Client: The target is a methyltransferase domain-containing protein from Alteromonadales.

Target sequence: MSFCQNWDNLYRASQHMSIWPWSVVVAASLRHTQLRNADENFRVLEVGCGAGANFPFFLSYCKNVYGIDGSEFIINQLKSRFPDIADTLFTGDFTQPWPFENDFDLIVDRGASVHNPTASIEKYLKQAFERLKPGGILLVTDWFSTTHSDYDKAPVSIDKYTKTGYTSGSFAEVGNVNFFDEPLIRNLVSAFEIISLTHGCDEDIASGHKHACWNMILRKPQHEK

Starting binder sequence: PTAKQLRQLEELHAKAFQNLIDNLDDEDKERDVARIYDGIMNILEHNLDIDDSVIEYYRRKLQ

A model of the two together, with the target as the first chain:
């Protein structure tokens, strides 16, 4: 069965969830890791993997693809869709101890850790650092910025950076939303080498609303002498 | 999109993917192709109704 035929079936069934790989994940993975030349030991983890939009991309290059997500429903759907990696797909909270002991060449965090309190993000980053191989890459995208218009509109602050309780807008019913400034980011990722740290801001001129995010590519230092 | 448009977008999406990986060494070109790739992905993910001119726009951009 060709890849094109499977897509046609999904569209006809209106099952068009996010199943295409994200451009930032594709570009960063191929530029900064050996994914294109992966051997049998190359290993990728996506935390908060959701519907597995990046999995077809990872699997086109390597076999050792791991995923963890808090939704048992989504993980079961992923196991059905990707039976060859079902044993490396886990239901769980990735800010808690991971249910696997392997080390990774690449860990992908696409808009996942941002929905946690700052202390939980810190725990997660310590675990990610320990579980990266030397020279391994942690890709983090879609961390909201304190310059985001909604930062100052939260009815409840869990901590200085973690907001919740929105009743309208993009963050209604989302739970926790962490907003980062550059000092917080540099403190949280201080053990990593920063390969790239970018800040994007899109402003709706008519309303003045700003959507602002950070993206970063982080490396675990190679072995010290 | 119609069934015909879906096949056209799928072809263009595959072409955009190839262009993305071919331009990883040029930050400006990568950004431009990534925008095209993400635009096509958005149409497909949300099953957006589009005019055929959108197909021609992407075809021209990916030549």
């Amino acid at each position: 069965m060709s890849f094109c035929q499977n897509w046609d079936n999904l569209y006809r069934a209106s099952q068009h969830m996010s199943i295409w790989p994200w451009s930032v994940v594709v570009a960063a993975s191929l530029r900064h890791t050996q994914l294109r030349n992966a051997d049998e030991n190359f290993r990728v983890l996506e935390v908060g993997c959701g519907a597995g939009a990046n999995f077809p991309f990872f699997l086109s290059y390597c076999k050792n693809v791991y995923g963890i997500d808090g939704s048992e429903f989504i993980i079961n759907q992923l196991k059905s869709r990707f039976p060859d990696i079902a044993d490396t797909l886990f239901t769980g909270d990735f800010t808690q101890p991971w249910p696997f002991e392997n080390d990774f060449d690449l860990i992908v965090d696409r808009g996942a850790s941002v929905h946690n309190p700052t202390a939980s993000i810190e725990k997660y980053l310590k675990q990610a650092f320990e579980r990266l191989k030397p020279g391994g890459i942690l890709l983090v995208t879609d961390w909201f910025s304190t310059t985001h218009s909604d930062y100052d509109k939260a009815p409840v602050s869990i901590d200085k950076y973690t907001k919740t309780g929105y009743t309208s807008g993009s963050f209604a019913e989302v739970g926790n939303v962490n907003f980062f400034d550059e000092p917080l980011i540099r403190n949280l990722v201080s053990a990593f080498e920063i390969i790239s740290l970018t800040h994007g801001c899109d402003e709706d001129i008519a309303s003045g609303h700003k959507h602002a995010c950070w993206n970063m590519i982080l490396r675990k230092p190679q072995h010290e002498k | 999109p119609t069934a015909k448009q879906l096949r056209q977008l799928e072809e263009l999406h595959a072409k955009a993917f190839q262009n993305l990986i071919d331009n990883l060494d040029d930050e400006d070109k990568e950004r431009d192709v990534a925008r095209i790739y993400d635009g096509i992905m958005n149409i497909l993910e949300h099953n957006l109704d589009i005019d055929d001119s959108v197909i021609e726009y992407y075809r021209r951009k990916l030549q």

Consultant: None of these binders has been made or tested, so every structure and binding effect here is a prediction.

Client: What does the binder edit L24V do?

Consultant: Leu24 sits in a binder loop, against the target's Ala27 and Leu30, with a backbone hydrogen bond to target Arg31. The edit is predicted to boost binding greatly. Valine keeps those contacts, while binder Asp25 gains a salt bridge to target Arg36, and binder Glu27 and Phe17 reach target Arg31 and Pro21, respectively. The shorter side chain may let the loop settle closer. This variant becomes the reference, the running best on which edits are made.

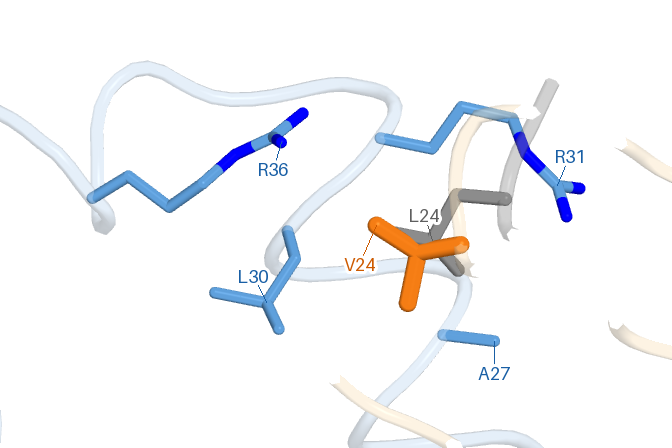
L24V is shown with the old side chain in gray, the new one in orange, and target Ala27, Leu30, Arg31 and Arg36 in blue. In every panel, a dashed line is a polar contact in that particular model; the text follows the consensus of the predictions, so the two can differ.

Client: How about V24Q+E30V?

Consultant: Val24 rests on target Ala27 and Leu30, while Glu30, in binder helix 2, touches Ala27 and forms a salt bridge with target Arg31. Predicted binding is far weaker. Glutamine keeps valine's contacts, but Val30 only grazes Arg31, and binder Asp25 loses its salt bridge too. Lost charge pairing is a plausible cause, though the edits cannot be separated.

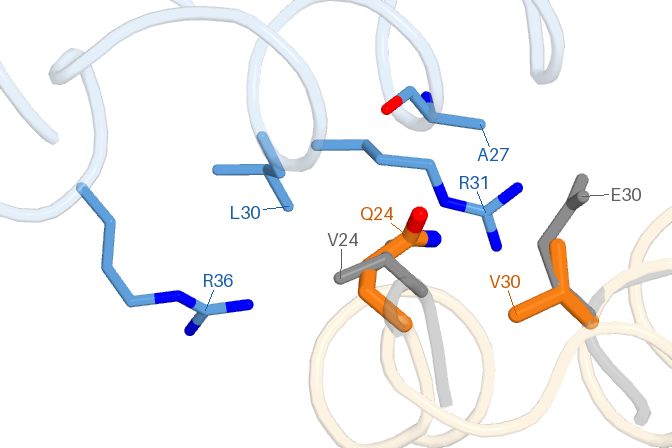
V24Q+E30V is shown with target Ala27, Leu30, Arg31 and Arg36.

Client: What happens with F17W+A34L?

Consultant: Phe17, in binder helix 1, lies against target Pro21, Val26 and Phe57, and Ala34, in helix 2, just brushes target Ser23. The pair is predicted to be very damaging. No reliable bound arrangement emerges, so there are no contacts to explain the result. Both side chains grow, and crowding is one possibility.

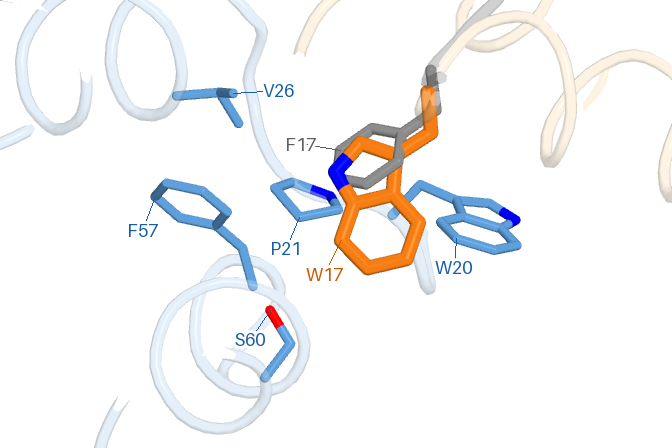
F17W is shown with target Trp20, Pro21, Val26 and Phe57.

Client: And H13D?

Consultant: His13, in binder helix 1, leans on target Trp20. Predicted binding is reduced. Aspartate still touches Trp20 and hydrogen-bonds to it, but binder Phe17 leaves target Val26 and Phe57 for Trp20, and binder Ile21 loses target Leu30. The new bond probably does not repay the lost hydrophobic packing.

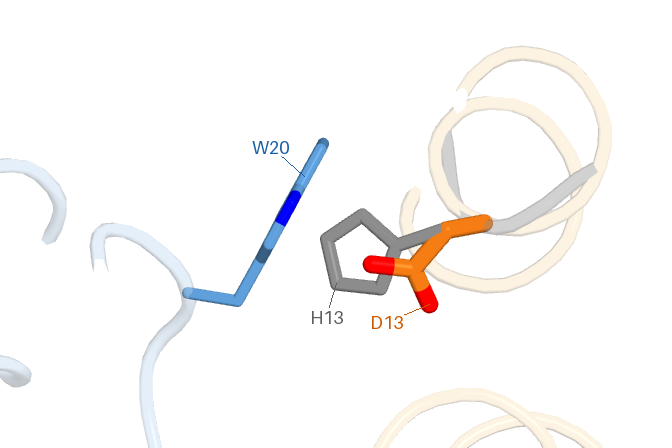
H13D is shown beside target Trp20, with the old binder laid onto the new pose.

Client: How does V24K+E45G compare with the reference?

Consultant: Val24 covers target Ala27 and Leu30. Glu45, in binder helix 2, hydrogen-bonds to target Ser18 and touches Trp20. This variant is predicted to diminish binding sharply. The binder shifts, Lys24 lies near the positive target Arg36, and the salt bridge from binder Asp25 disappears. Gly45 loses glutamate's contacts, and binder Leu44 comes off Trp20. Charge repulsion and a helix loosened by glycine could both contribute.

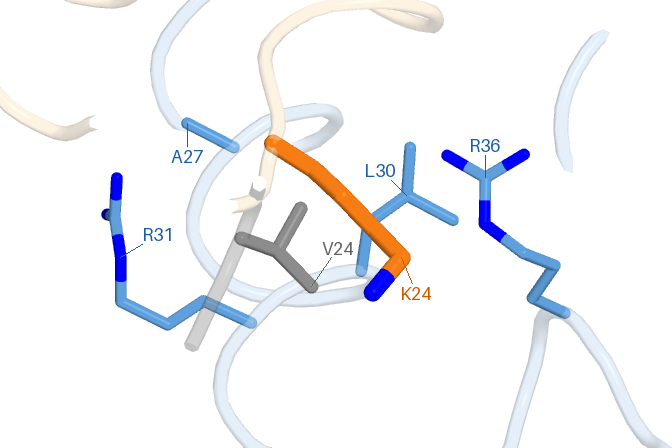
V24K is shown with target Ala27, Leu30, Arg31 and Arg36.

Client: What about L6R+M41R?

Consultant: Leu6, in binder helix 1, has no lasting target contact, and Met41, in helix 2, rests against target Trp20. Predicted binding is improved, and both edits join L24V in the reference. Arg41 lies against target Trp20 and Trp22 and hydrogen-bonds to Ser18 and the backbone of Trp20 and Pro21. Arginine seems to suit this site because its long stem can meet the rings while its tip donates hydrogen bonds. Arg6 only skims Trp20, although neither edit is assessed alone.

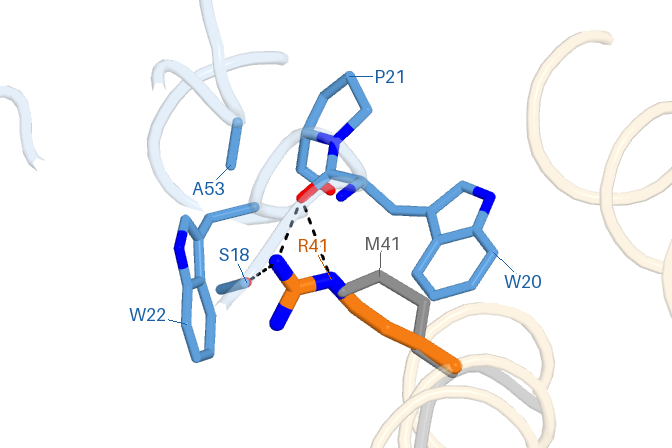
M41R is shown with target Ser18, Trp20, Pro21 and Trp22.

Client: What does F17V do?

Consultant: In this reference, binder Phe17 contacts target Pro21 and Val26. With valine, predicted binding is much weaker. Val17 instead meets target Phe3 and Trp7, which suggests a different seating of the binder. Valine may be too short for the original patch, and its branching near the backbone is less favorable in a helix.

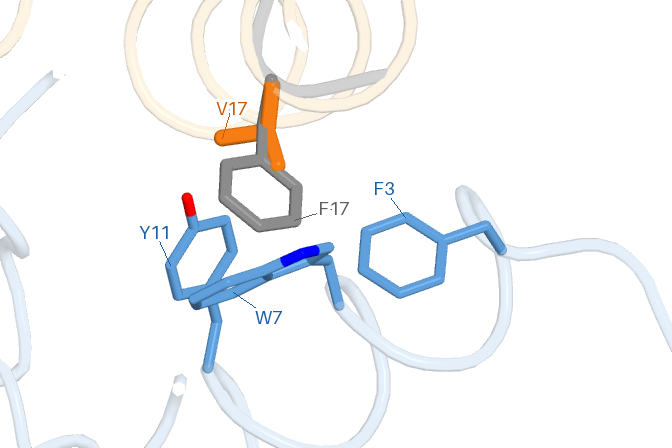
F17V is shown with target Phe3, Trp7 and Tyr11, with the old binder laid onto the new pose.

Client: And L20Y+R41W?

Consultant: Leu20, in binder helix 1, sits on target Ser23 and Val26, while Arg41 bonds to target Ser18 and the nearby backbone. The pair is predicted to be strongly damaging. Tyr20 keeps leucine's contacts and adds a hydrogen bond to the Ser23 backbone. Trp41 keeps the backbone bonds and ring contacts but loses Ser18, and binder Asp25 loses its salt bridge. Those losses or the added bulk may be responsible, with neither edit isolated.

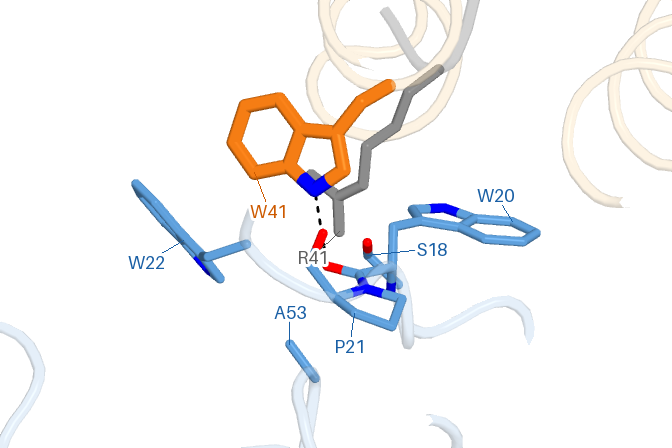
R41W is shown with target Ser18, Trp20, Pro21 and Trp22.

Client: How does H13F fare?

Consultant: Binder His13 touches target Trp20, and this replacement is predicted to diminish binding. Phenylalanine touches the same residue and nothing else changes, so the contacts do not explain the drop.

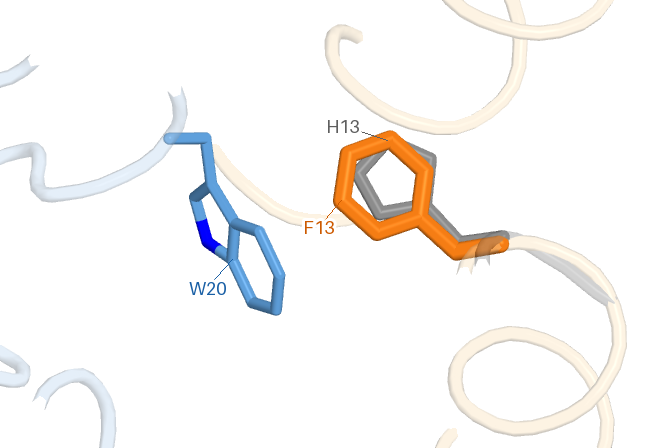
H13F is shown beside target Trp20, with the old binder overlaid on the new pose.

Client: What about D38L?

Consultant: Asp38, in binder helix 2, hydrogen-bonds to target Ser23. Predicted binding is greatly reduced. Leucine still reaches Ser23, but its side chain cannot form that bond, so it probably covers a hydroxyl group without offering it a partner.

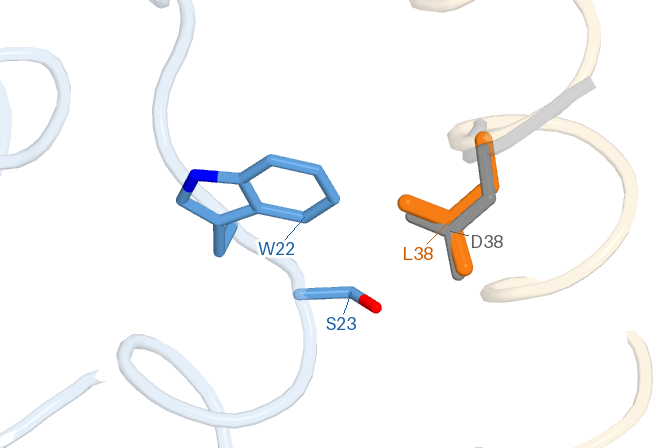
D38L is shown with target Trp22 and Ser23.

Client: What comes of F17L+D25G?

Consultant: Binder Phe17 contacts target Pro21 and Val26, and Asp25, in the binder loop, pairs with target Arg36. Predicted binding is stronger, so both edits enter the reference. Leu17 keeps Val26, while Gly25 gives up the salt bridge. Binder Ile21 gains contact with target Phe57 and a backbone hydrogen bond to Arg36, and binder Glu10 reaches target Trp20. Some contacts lapse, including Val24's backbone bond to target Arg31. Leucine may supply the reach that valine lacks while glycine lets the loop adjust, but their shares are unknown.

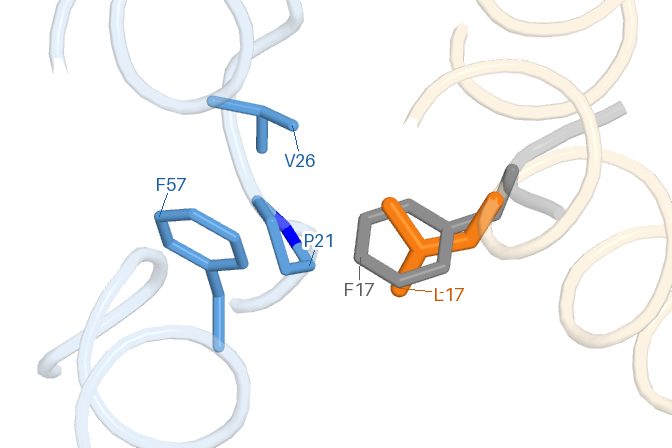
F17L is shown with target Pro21, Val26 and Phe57.

Client: And D38F?

Consultant: Binder Asp38 still hydrogen-bonds to target Ser23 in the reference. The edit is predicted to be highly damaging. Phenylalanine finds no stable target contact. As with leucine, losing the serine's polar partner is the likely cost.

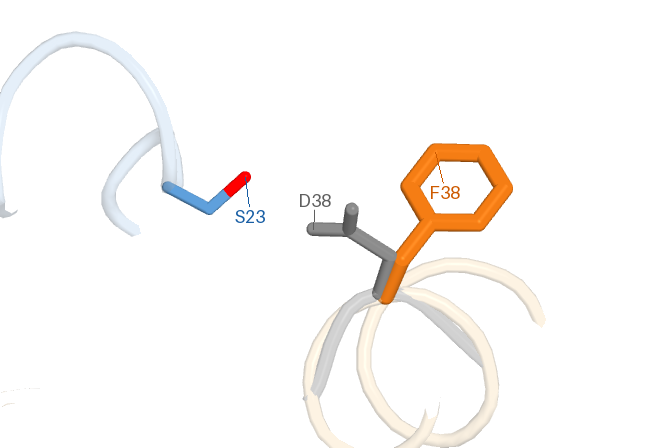
D38F is shown with target Ser23.

Client: What is the prediction for V24W+R41W?

Consultant: Binder Val24 nestles against target Ala27, Leu30 and Arg31, and Arg41 engages target Ser18, Trp20, Pro21 and Trp22. Predicted binding is far weaker. Trp24 keeps valine's partners and bonds to the Ala27 backbone, but Trp41 again loses Ser18, and binder Leu17 comes off target Val26. The large rings may hold the surfaces apart, though either edit could be responsible.

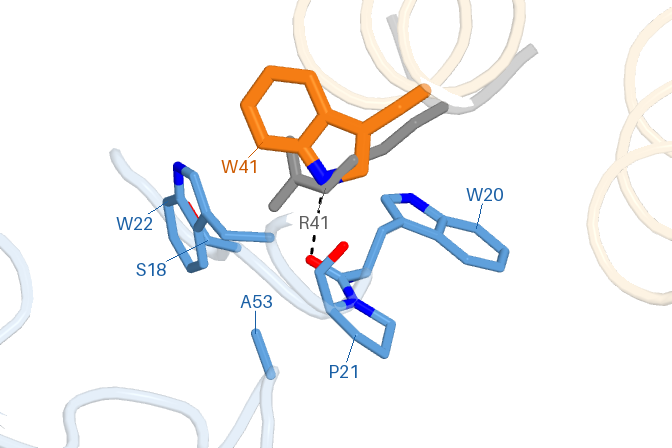
R41W is shown among target Ser18, Trp20, Pro21, Trp22 and Ala53.

Client: How about E10L?

Consultant: Glu10, in binder helix 1, lies against target Trp20. Predicted binding is essentially unchanged, and the reference stays. Leucine makes the same contact, which suggests that the charge matters little here.

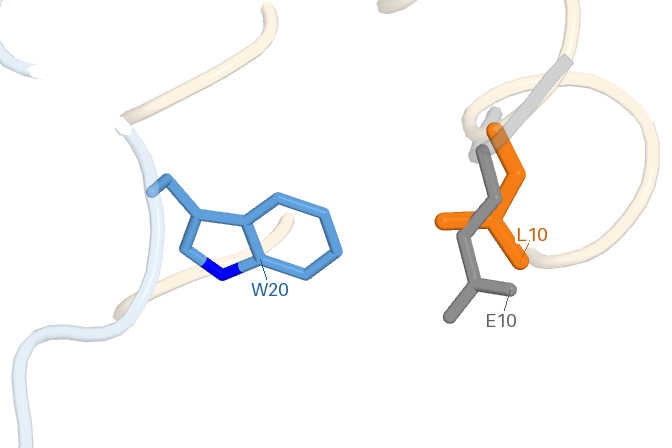
E10L is shown with target Trp20.

Client: What does R6P do?

Consultant: Binder Arg6 only brushes target Trp20. The edit is predicted to be tolerated, with no clear gain, and is not carried forward. Proline makes no lasting target contact. It often disrupts helices, but may cost little this near the chain's start and the edge of the interface.

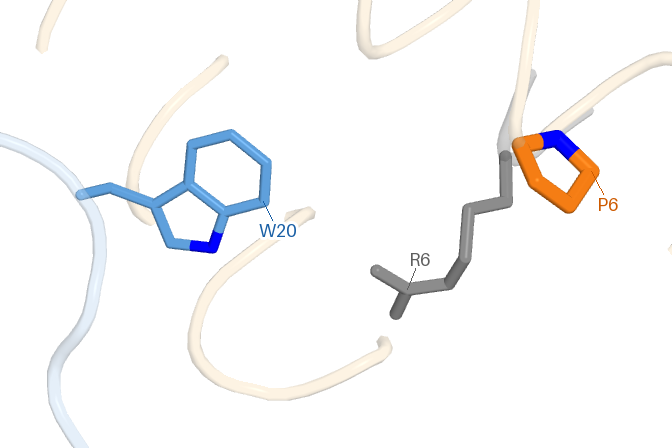
R6P is shown with target Trp20.

Client: And E10I+H13W?

Consultant: Binder Glu10 and His13 both touch target Trp20. Predicted binding is about the same, so the reference stands. Both new residues keep that contact, and Trp13 also reaches target Trp7 and Pro21. Binder Leu17 gains target Phe3, while binder Ile21 loses target Phe57. The gains and losses may cancel.

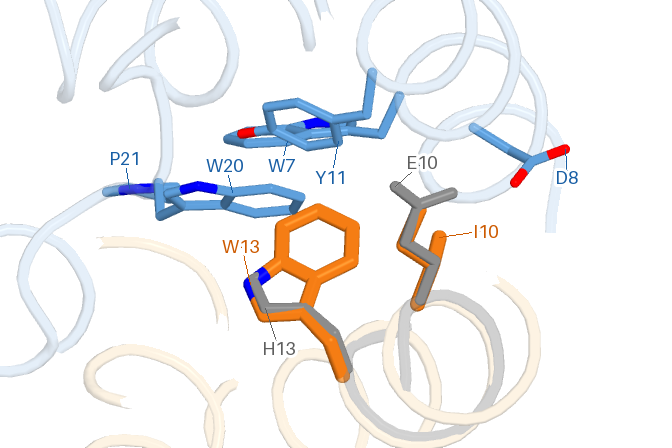
E10I+H13W is shown with target Trp7, Trp20 and Pro21, with the old binder laid onto the new pose.

Client: Which design ranks highest overall?

Consultant: It carries L6R+F17L+L24V+D25G+M41R. Its predicted binding is far stronger than that of the starting design, and its interface is modelled with confidence.

Final sequence: PTAKQRRQLEELHAKALQNLIDNVGDEDKERDVARIYDGIRNILEHNLDIDDSVIEYYRRKLQ

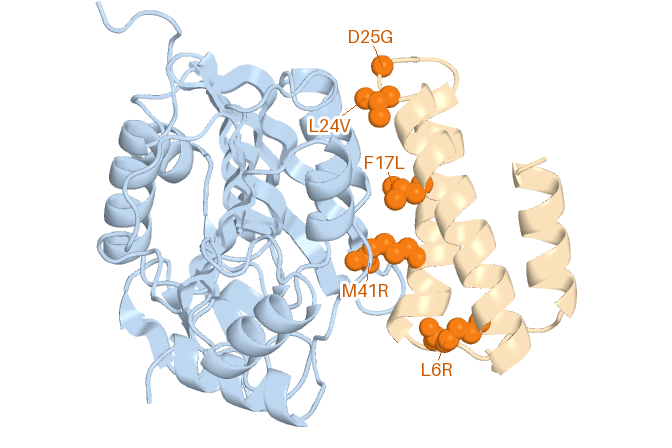
The whole final complex is shown with the target in pale blue, the binder in pale orange, and side chains that differ from the start as orange spheres.

Client: So what does this target want from a binder?

Consultant: The predictions favor moderately sized hydrophobic side chains against target Val26, Ala27, Leu30 and Phe57, supplied by binder Leu17, Leu20, Ile21 and a compact Val24. Beside them, binder Glu30 pairs with target Arg31.

Along the target stretch from Ser18 to Ser23, they favor hydrogen bonding combined with packing. Binder Asp38 bonds to Ser23, Tyr37 to the Pro21 backbone, Glu45 to Ser18, and Arg41 to both Ser18 and the backbone. Binder Glu10, His13, Arg41 and Leu44 surround target Trp20. Binder positions 6 and 10 appear more permissive.

The clearest things to avoid in the binder are hydrophobic replacements for Asp38, valine at 17, and aspartate or phenylalanine at 13, and valine is preferred to leucine at 24. Tryptophan at 17, 24 or 41, tyrosine at 20, lysine or glutamine at 24, leucine at 34, and loss of Glu30 or Glu45 also accompany much weaker predicted binding, though that evidence comes only from paired edits.